# Two Helices Against the Response Regulator PleD

An arginine reaches out from a helix of the target, with leucines and a methionine close by. That pairing sets the problem: the same small patch offers grease to bury and a positive charge to satisfy. The target is PleD, a bacterial response regulator, and the binder is a 64-residue minibinder that meets it with two helices.

Target sequence: MISPTDILHGKVLIVDDLEANTLLLERMLRGAGYVAITSTMNPGEVCALHLKNHYDLILLDLQMPGMDGFHVMEELRTIEPNGYLPVLVITAQPDHKLRALKAGAKDFISKPFDLADVLARVNNMLEVRLLHMEAKNYSKTLEQKIQEVEASRALIVRGN

Starting binder sequence: DKRRRIEAFLQNFRQLVAVFGPDFEEILRGGGEDAEEELRELLKDFIRAVKIFIREFLRLLREQ

The two are predicted to dock like this:
Amino acid sequence: MISPTDILHGKVLIVDDLEANTLLLERMLRGAGYVAITSTMNPGEVCALHLKNHYDLILLDLQMPGMDGFHVMEELRTIEPNGYLPVLVITAQPDHKLRALKAGAKDFISKPFDLADVLARVNNMLEVRLLHMEAKNYSKTLEQKIQEVEASRALIVRGN
Amino acid sequence: DKRRRIEAFLQNFRQLVAVFGPDFEEILRGGGEDAEEELRELLKDFIRAVKIFIREFLRLLREQ
Repeated sequence: MISPTDILHGKVLIVDDLEANTLLLERMLRGAGYVAITSTMNPGEVCALHLKNHYDLILLDLQMPGMDGFHVMEELRTIEPNGYLPVLVITAQPDHKLRALKAGAKDFISKPFDLADVLARVNNMLEVRLLHMEAKNYSKTLEQKIQEVEASRALIVRGN
Repeated sequence: DKRRRIEAFLQNFRQLVAVFGPDFEEILRGGGEDAEEELRELLKDFIRAVKIFIREFLRLLREQ
């Protein structure tokens, strides 16, 4: 079971080319108790940051000069092909919502920001991400125990 | 389009002010030995945030 404290320690990356947006989102999240927040105004460094820091949630603005958010999502998918990495898309345009979901986004936030909406969606997506990671870790633990039992059986057969 | 963007920006600014309020109240409620310094630092952060928003708002008003 994922606790509220586990959710608040989830690693969040905020990606938006406007400093006002990153500052507001960071303040909203920190005010609610989230402690592991990184922001960048440079979409070109998103994949490098993710590889280094292993974020649990990425808030991604779709409308950035130089490199659009859909390109960033495709790059992230390349480095997390089997991962359940929640991308929460930020957009001011309703017709981008469907395209973002088809590109792999798990949910979206509309501009202008609403505190309650941002907090609810971040909490829900972090919970789902952390549950996914817990299930993967449980599966690995079971595989290791099965291998230990099989190795013990092999030693018993040979030990005579 | 521009009017909607201005209205959206102003709503984001209202949210900025709203998220700072509880932090000021928490320091005042705590009343610790460092409360005055904590308030001064929070005020500096708030002023910096407001300056960022004003800069971006003025940019928005200049767009065609």

The arginine is R27 of the target. Around it lie L23, L24 and M28 on the same helical stretch, with E19 and A20 at one end and a loop, K111 to D114, beside them. In the starting design, helix 1 of the binder covers the loop and R27: A8 and Q11 touch P112, N12 hydrogen-bonds to the backbone of F113, V19 and F20 lie against R27, and D23 forms a salt bridge with it. Helix 2 covers the other end, where A49 meets L23, I52 and F53 meet A20, R55 pairs with E19, and E56 hydrogen-bonds to the backbone of E19 and A20.

Everything here, structures and verdicts alike, is predicted by computation; none of it has been measured. Whether any of these designs binds in reality is unknown. Each candidate below is compared with the current lead, which at the outset is the starting design.

## 1. V19W

The first candidate carries the swap V19W, in the middle of helix 1. Predicted binding is weaker, and the current lead stays as it is. V19 sits against R27, M28 and L115 of the target, a snug spot for a small greasy side chain. With tryptophan there, the model no longer settles on a trustworthy placement, so no new contacts can be read. A likely reason is size: the indole ring is far bulkier than valine and may not fit the space.

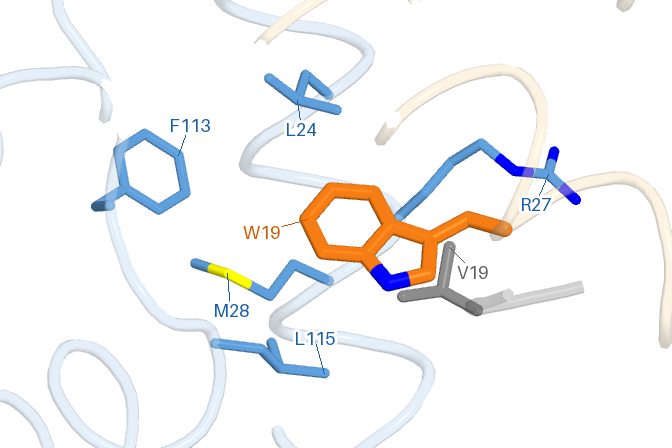
Close-up of V19W, with the old side chain in gray, the new one in orange and target residues L24, R27, M28, F113 and L115 in blue. Dashes in these pictures mark polar contacts in a single prediction; only those that persist from model to model count as bonds in the text.

## 2. L42N + R48V

This candidate joins two swaps on helix 2, L42N and R48V. It is inferior to the current lead by the score, so neither swap is kept. Both positions lie at the rim of the interface: L42 only grazes R27 of the target, and R48 comes just within reach of E19. The variant's pose is too uncertain to show what replaces those touches. One inference is that losing R48's positive charge near the acidic E19 costs something, but the two swaps came together and their effects can't be separated.

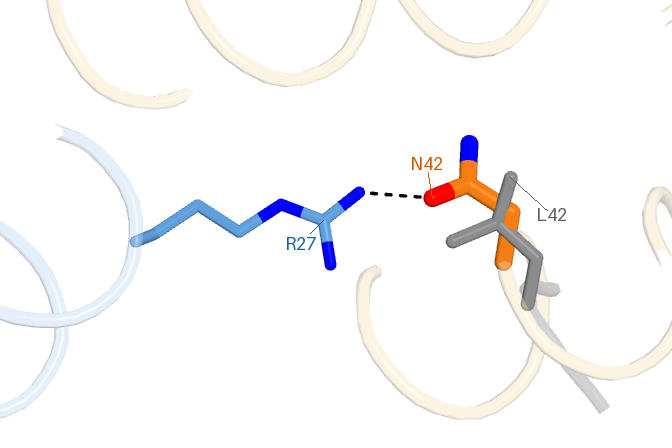
Close-up of L42N, with target residue R27.

## 3. A49I

Here a single swap, A49I, changes the middle of helix 2. Predicted binding is improved, and A49I becomes part of the current lead. A49 already touches L23 of the target, and I49 keeps that same partner. The larger side chain probably buries more greasy surface against the leucine. Elsewhere in the model, N12 gains a hydrogen bond with N21, D45 forms a salt bridge with R27, and I52 now reaches L23 as well.

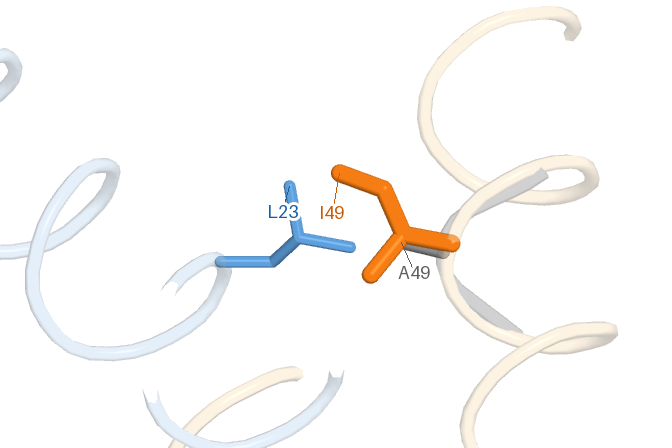
Close-up of A49I, with target residue L23.

## 4. A8R + F53N

The next candidate pairs A8R, near the start of helix 1, with F53N on helix 2. The modelled interaction gets weaker, and the lead is unchanged. In the lead, A8 rests on P112 of the target and F53 covers A20. Neither replacement can be placed with confidence. Both swaps put polar groups where the lead has nonpolar ones, which plausibly suits P112 and A20 less well. Which of the two does more damage is left open.

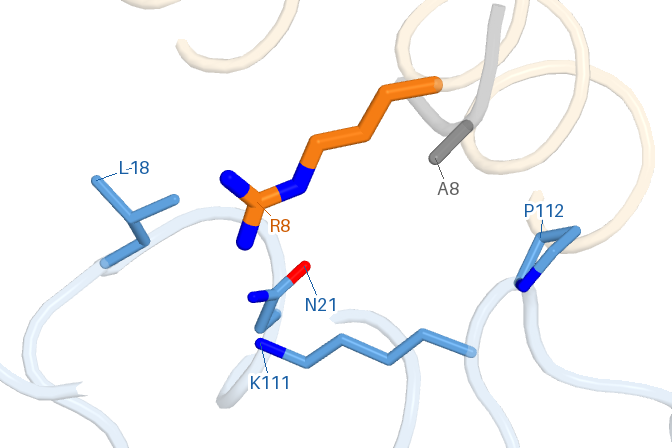
Close-up of A8R, laid onto the earlier design's pose, with target residues L18, N21, K111 and P112.

## 5. A8K + E56G

Position 8 changes again, now as A8K, together with E56G on helix 2. The pair is predicted to be strongly harmful, and the lead carries on without it. A8 sits on P112, next to the target's K111. E56 does more: it touches L18, E19 and A20, and its side chain hydrogen-bonds to the backbone of E19 and A20, even though its negative charge lies close to that of E19. Glycine has no side chain with which to make those bonds, which may account for part of the large loss. A lysine beside K111 could add repulsion, but the pair doesn't show how the blame divides, and the variant's own pose is unreliable.

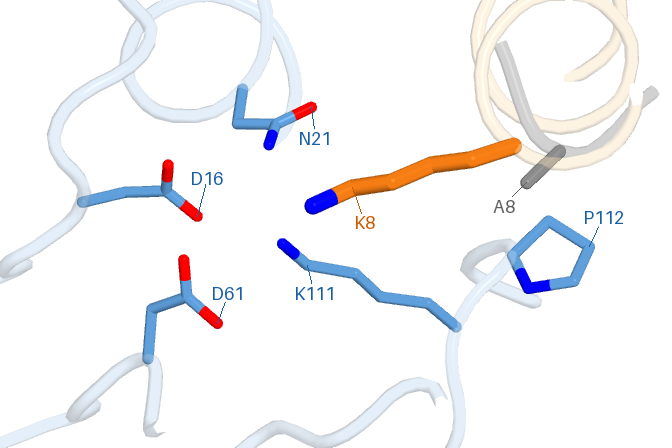
Close-up of A8K, laid onto the earlier design's pose, with target residues D16, N21, D61, K111 and P112.

## 6. Q15R + L16F

Two neighbors on helix 1 change at once: Q15R and L16F. Predicted binding is much weaker, and both swaps are dropped. Q15 lies against L24, M28 and F113 of the target, and its side chain hydrogen-bonds to the backbone of L115. L16 covers L24. The model gives no dependable position for either new side chain. Placing arginine's charge among these greasy residues is one plausible cause, though the bulkier F16 may matter just as much.

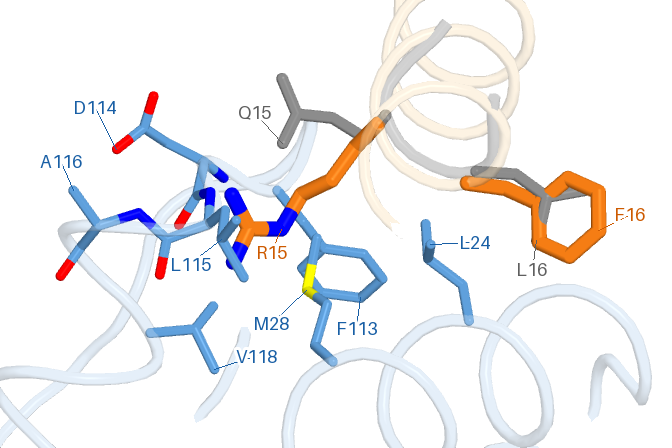
Close-up of Q15R and L16F, laid onto the earlier design's pose, with target residues L24, M28, F113, D114, L115, A116 and V118.

## 7. V19I + F20Y

This candidate makes two conservative swaps side by side on helix 1, V19I and F20Y. Predicted binding is reduced, and the lead keeps V19 and F20. This time the contacts can be read. I19 still touches R27 and M28 of the target but loses L115, while Y20 stays on R27 just as F20 did. The extra bulk of isoleucine may be awkward in V19's place. Tyrosine's added hydroxyl may also count, and the pair can't tell the two apart.

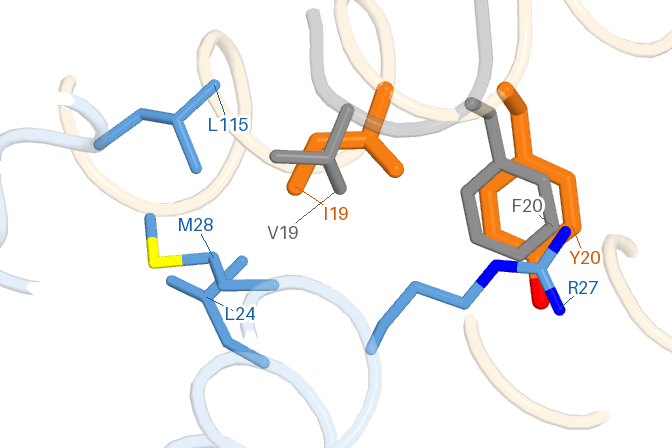
Close-up of V19I and F20Y, with target residues L24, R27, M28 and L115.

## 8. F46Y

A lone swap on helix 2, F46Y, defines this candidate. It is far inferior by the score, and the lead holds. F46 has no lasting contact with the target, and the variant's pose is too uncertain to interpret. The interface contacts therefore don't explain the size of the drop. The swap adds one polar hydroxyl, which might disturb the binder itself, but that is only a guess.

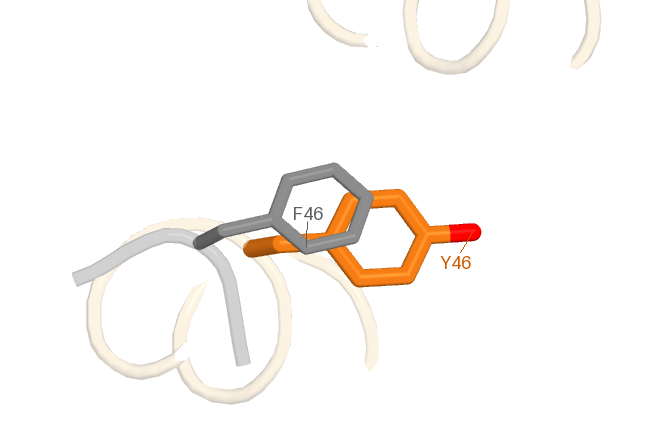
Close-up of F46Y, with no target residue close enough to be drawn.

## 9. E56D

Position 56 returns with a subtler swap, E56D. The modelled interaction gets stronger, and D56 joins A49I in the current lead. The shorter acid still touches L18 and A20 of the target, and its side chain still hydrogen-bonds to the backbone of E19 and A20. What disappears is the close approach to E19's like charge, and less repulsion is a reasonable explanation for the gain. Elsewhere, F9 picks up A20, while Q15 gives up its bond to the backbone of L115.

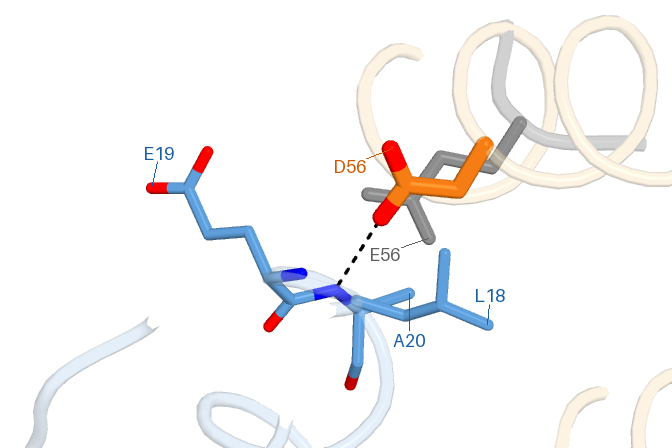
Close-up of E56D, with target residues L18, E19 and A20.

## 10. F20Q

On helix 1, this candidate makes the swap F20Q. Predicted binding is far weaker, and F20 remains in the lead. The phenylalanine lies against R27 of the target, where an aromatic ring can pair well with a positively charged side chain. Glutamine has neither the ring nor its greasy surface, a likely reason for the loss. The pose is not firm enough to show where Q20 goes.

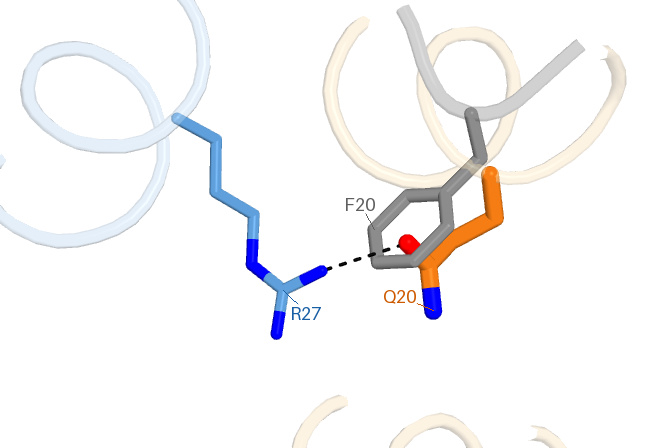
Close-up of F20Q, with target residue R27.

## 11. Q15M + D45E

This candidate combines Q15M on helix 1 with D45E on helix 2. It is superior to the lead by the score, and both swaps are carried forward. Q15 touches L24 and M28 of the target; M15 keeps both and adds D114. At position 45, the salt bridge between D45 and R27 is lost, with E45 only brushing the arginine. Methionine's nonpolar chain probably suits L24 and M28 better than glutamine's amide, but the pair alone doesn't prove where the gain arises.

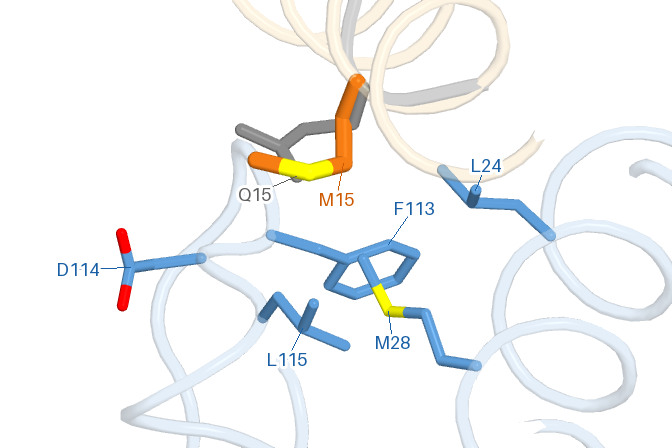
Close-up of Q15M, with target residues L24, M28, F113, D114 and L115.

## 12. P22L

The swap P22L falls toward the end of helix 1. It is predicted to be helpful, and L22 enters the current lead. P22 has no steady contact with the target, whereas L22 just grazes L115. Meanwhile, R59 on helix 2 lets go of L18. A little added greasy contact may contribute, but changes this small hardly explain the improvement.

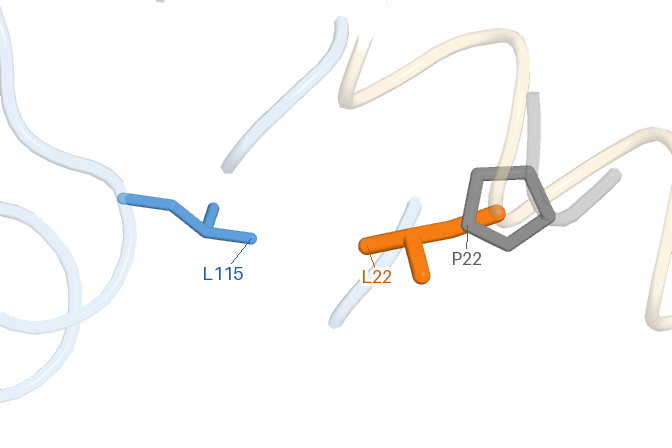
Close-up of P22L, with target residue L115.

## 13. M15Q

Here M15Q restores the original glutamine at position 15 while the rest of the lead, E45 included, stays put. Predicted binding is reduced, so M15 is retained. Q15 still touches L24 and M28 of the target, but it meets F113 in place of D114. This single swap isolates the position: in this lead, methionine is predicted to do better than glutamine. The inference is again polarity, since an amide is less at home against leucine and methionine.

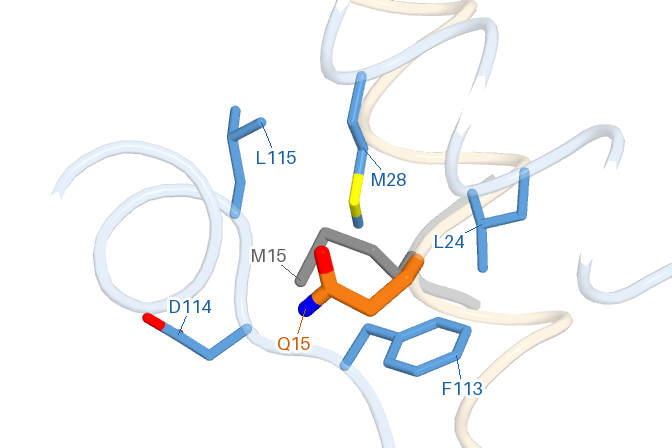
Close-up of M15Q, with target residues L24, M28, F113, D114 and L115.

## 14. G21A

Beside L22 on helix 1, this candidate makes the swap G21A. Predicted binding is essentially unchanged, and the lead keeps G21. Neither the glycine nor the alanine has a steady contact with the target. A single added methyl group facing no partner gives little reason to expect a difference.

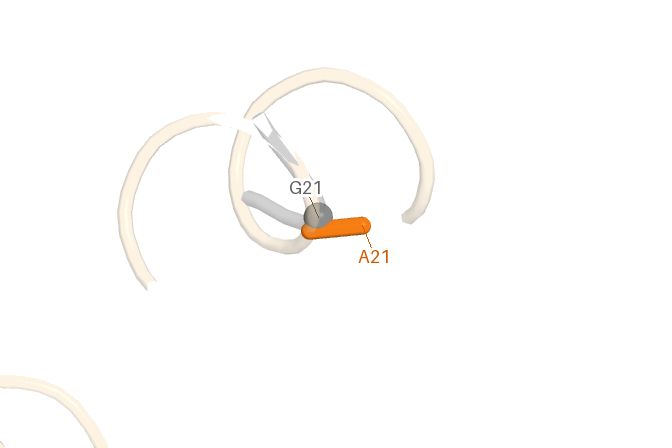
Close-up of G21A, with no target residue close enough to be drawn.

## 15. I52Y

On helix 2, the swap is I52Y. The candidate is predicted to bind less well, and I52 stays. I52 lies against E19, A20 and L23 of the target, and Y52 touches the same three residues. A list of partners therefore doesn't capture the difference. Tyrosine is larger and carries a polar hydroxyl, so it may simply fit this greasy spot less comfortably.

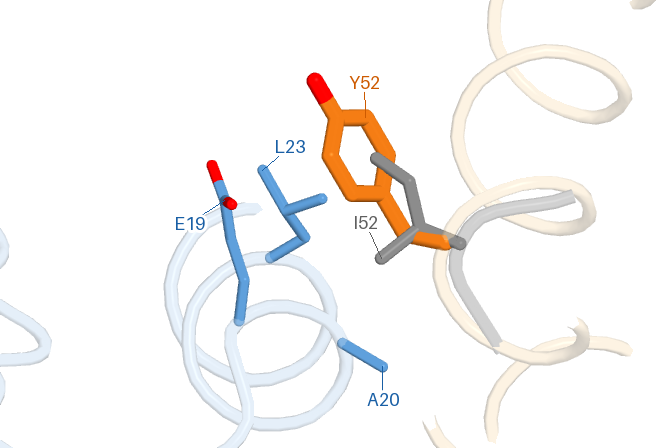
Close-up of I52Y, with target residues E19, A20 and L23.

## 16. A8I + I52V

This candidate sets A8I on helix 1 alongside I52V on helix 2. Predicted binding is stronger, and the current lead takes up both swaps. I8 touches K111 and P112 of the target, as A8 did, and V52 keeps E19, A20 and L23. Two contacts vanish elsewhere: F9 with L18, and the hydrogen bond between N12 and N21. The gain may come from the larger greasy surface of I8 against the proline, but the contacts don't settle it, and V52 could share the credit.

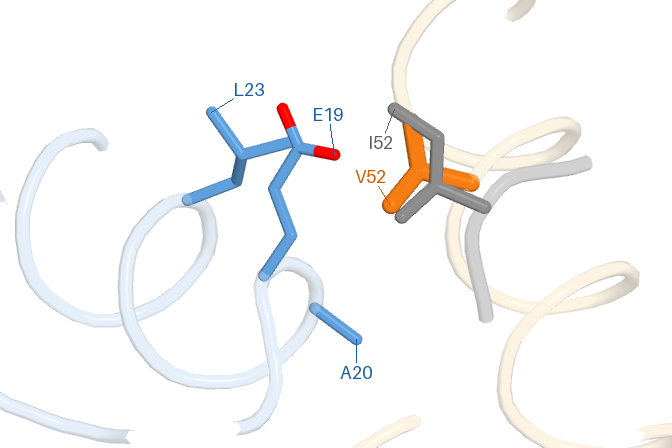
Close-up of I52V, with target residues E19, A20 and L23.

## 17. V52I + D56E

Two positions on helix 2 go back to their original residues, V52I and D56E. The pair is predicted to be harmless, neither better nor worse to any clear degree, and the lead keeps V52 and D56. I52 touches E19 and L23 of the target but no longer A20. E56 keeps its contacts with L18 and A20 and its hydrogen bonds to the backbone of E19 and A20, though its charge again sits near E19's. F9 also loses A20. The returning like charge might be a small cost that something else offsets; the level result doesn't say.

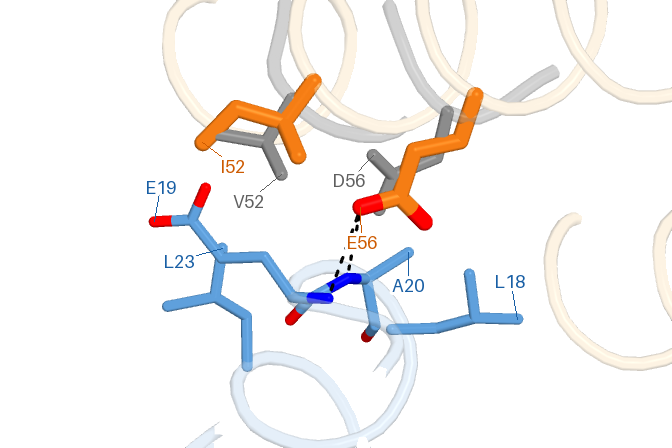
Close-up of D56E and V52I, with target residues L18, E19, A20 and L23.

## 18. L16I + F20I

The last candidate swaps two helix 1 residues for isoleucine, L16I and F20I. Predicted binding is much weaker, and the lead stands. On paper the contacts look generous: I16 touches L23 and R27 of the target as well as L24, I20 stays on R27, and N12 regains its hydrogen bond with N21. Only M15's contact with D114 goes missing. The tally doesn't explain the large drop. Losing the aromatic ring over R27 is a plausible factor, though L16I may share the blame.

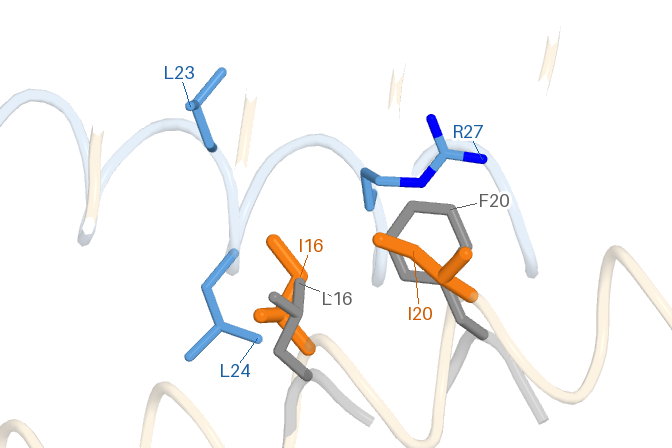
Close-up of L16I and F20I, with target residues L23, L24 and R27.

## The final design

The best design overall is the lead left standing after the last candidate. It differs from the start by A8I, Q15M, P22L, D45E, A49I, I52V and E56D, and its predicted binding is far stronger than that of the starting design. The model is confident of its interface.

Final binder sequence: DKRRRIEIFLQNFRMLVAVFGLDFEEILRGGGEDAEEELRELLKEFIRIVKVFIRDFLRLLREQ

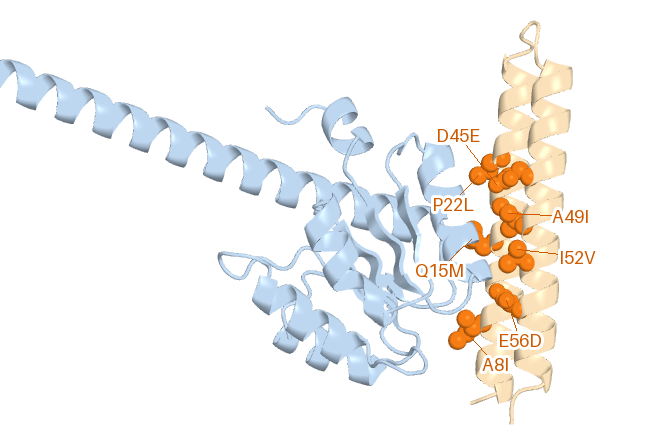
The whole final complex, with the target in pale blue, the binder in pale orange and the side chains that differ from the start as orange spheres.

## What this target wants from a binder

The predictions favor a mostly greasy helix 1 against L24, M28 and P112 of the target. Position 15 has the clearest support: methionine outdoes glutamine there when tested alone. Position 8 seems to prefer a nonpolar side chain, since isoleucine appears in an improved pair and arginine and lysine in weakened ones, though never alone. At position 19, valine is the safe choice: tryptophan is predicted to hurt, and isoleucine sits in a weaker pair.

R27 asks for an aromatic partner. F20 is best left alone, as glutamine costs a great deal and both tyrosine and isoleucine appear in losing pairs. D23 supplies the matching negative charge in the final model, although no candidate tests it.

Helix 2 needs modest greasy side chains near L23 and A20. Isoleucine at 49 is favored over alanine, while position 52 accepts valine or isoleucine but not, by prediction, tyrosine. At position 56, an acid that can hydrogen-bond to the backbone of E19 and A20 looks valuable. Aspartate beats glutamate when tested alone, yet the reversal paired with V52I comes out level, so that preference is a mild one.

What to avoid, then, is positive charge near K111, excess bulk at 19 and 52, and the loss of the ring at 20. F46 adds a caution: a residue with no steady target contact can still matter greatly to the prediction.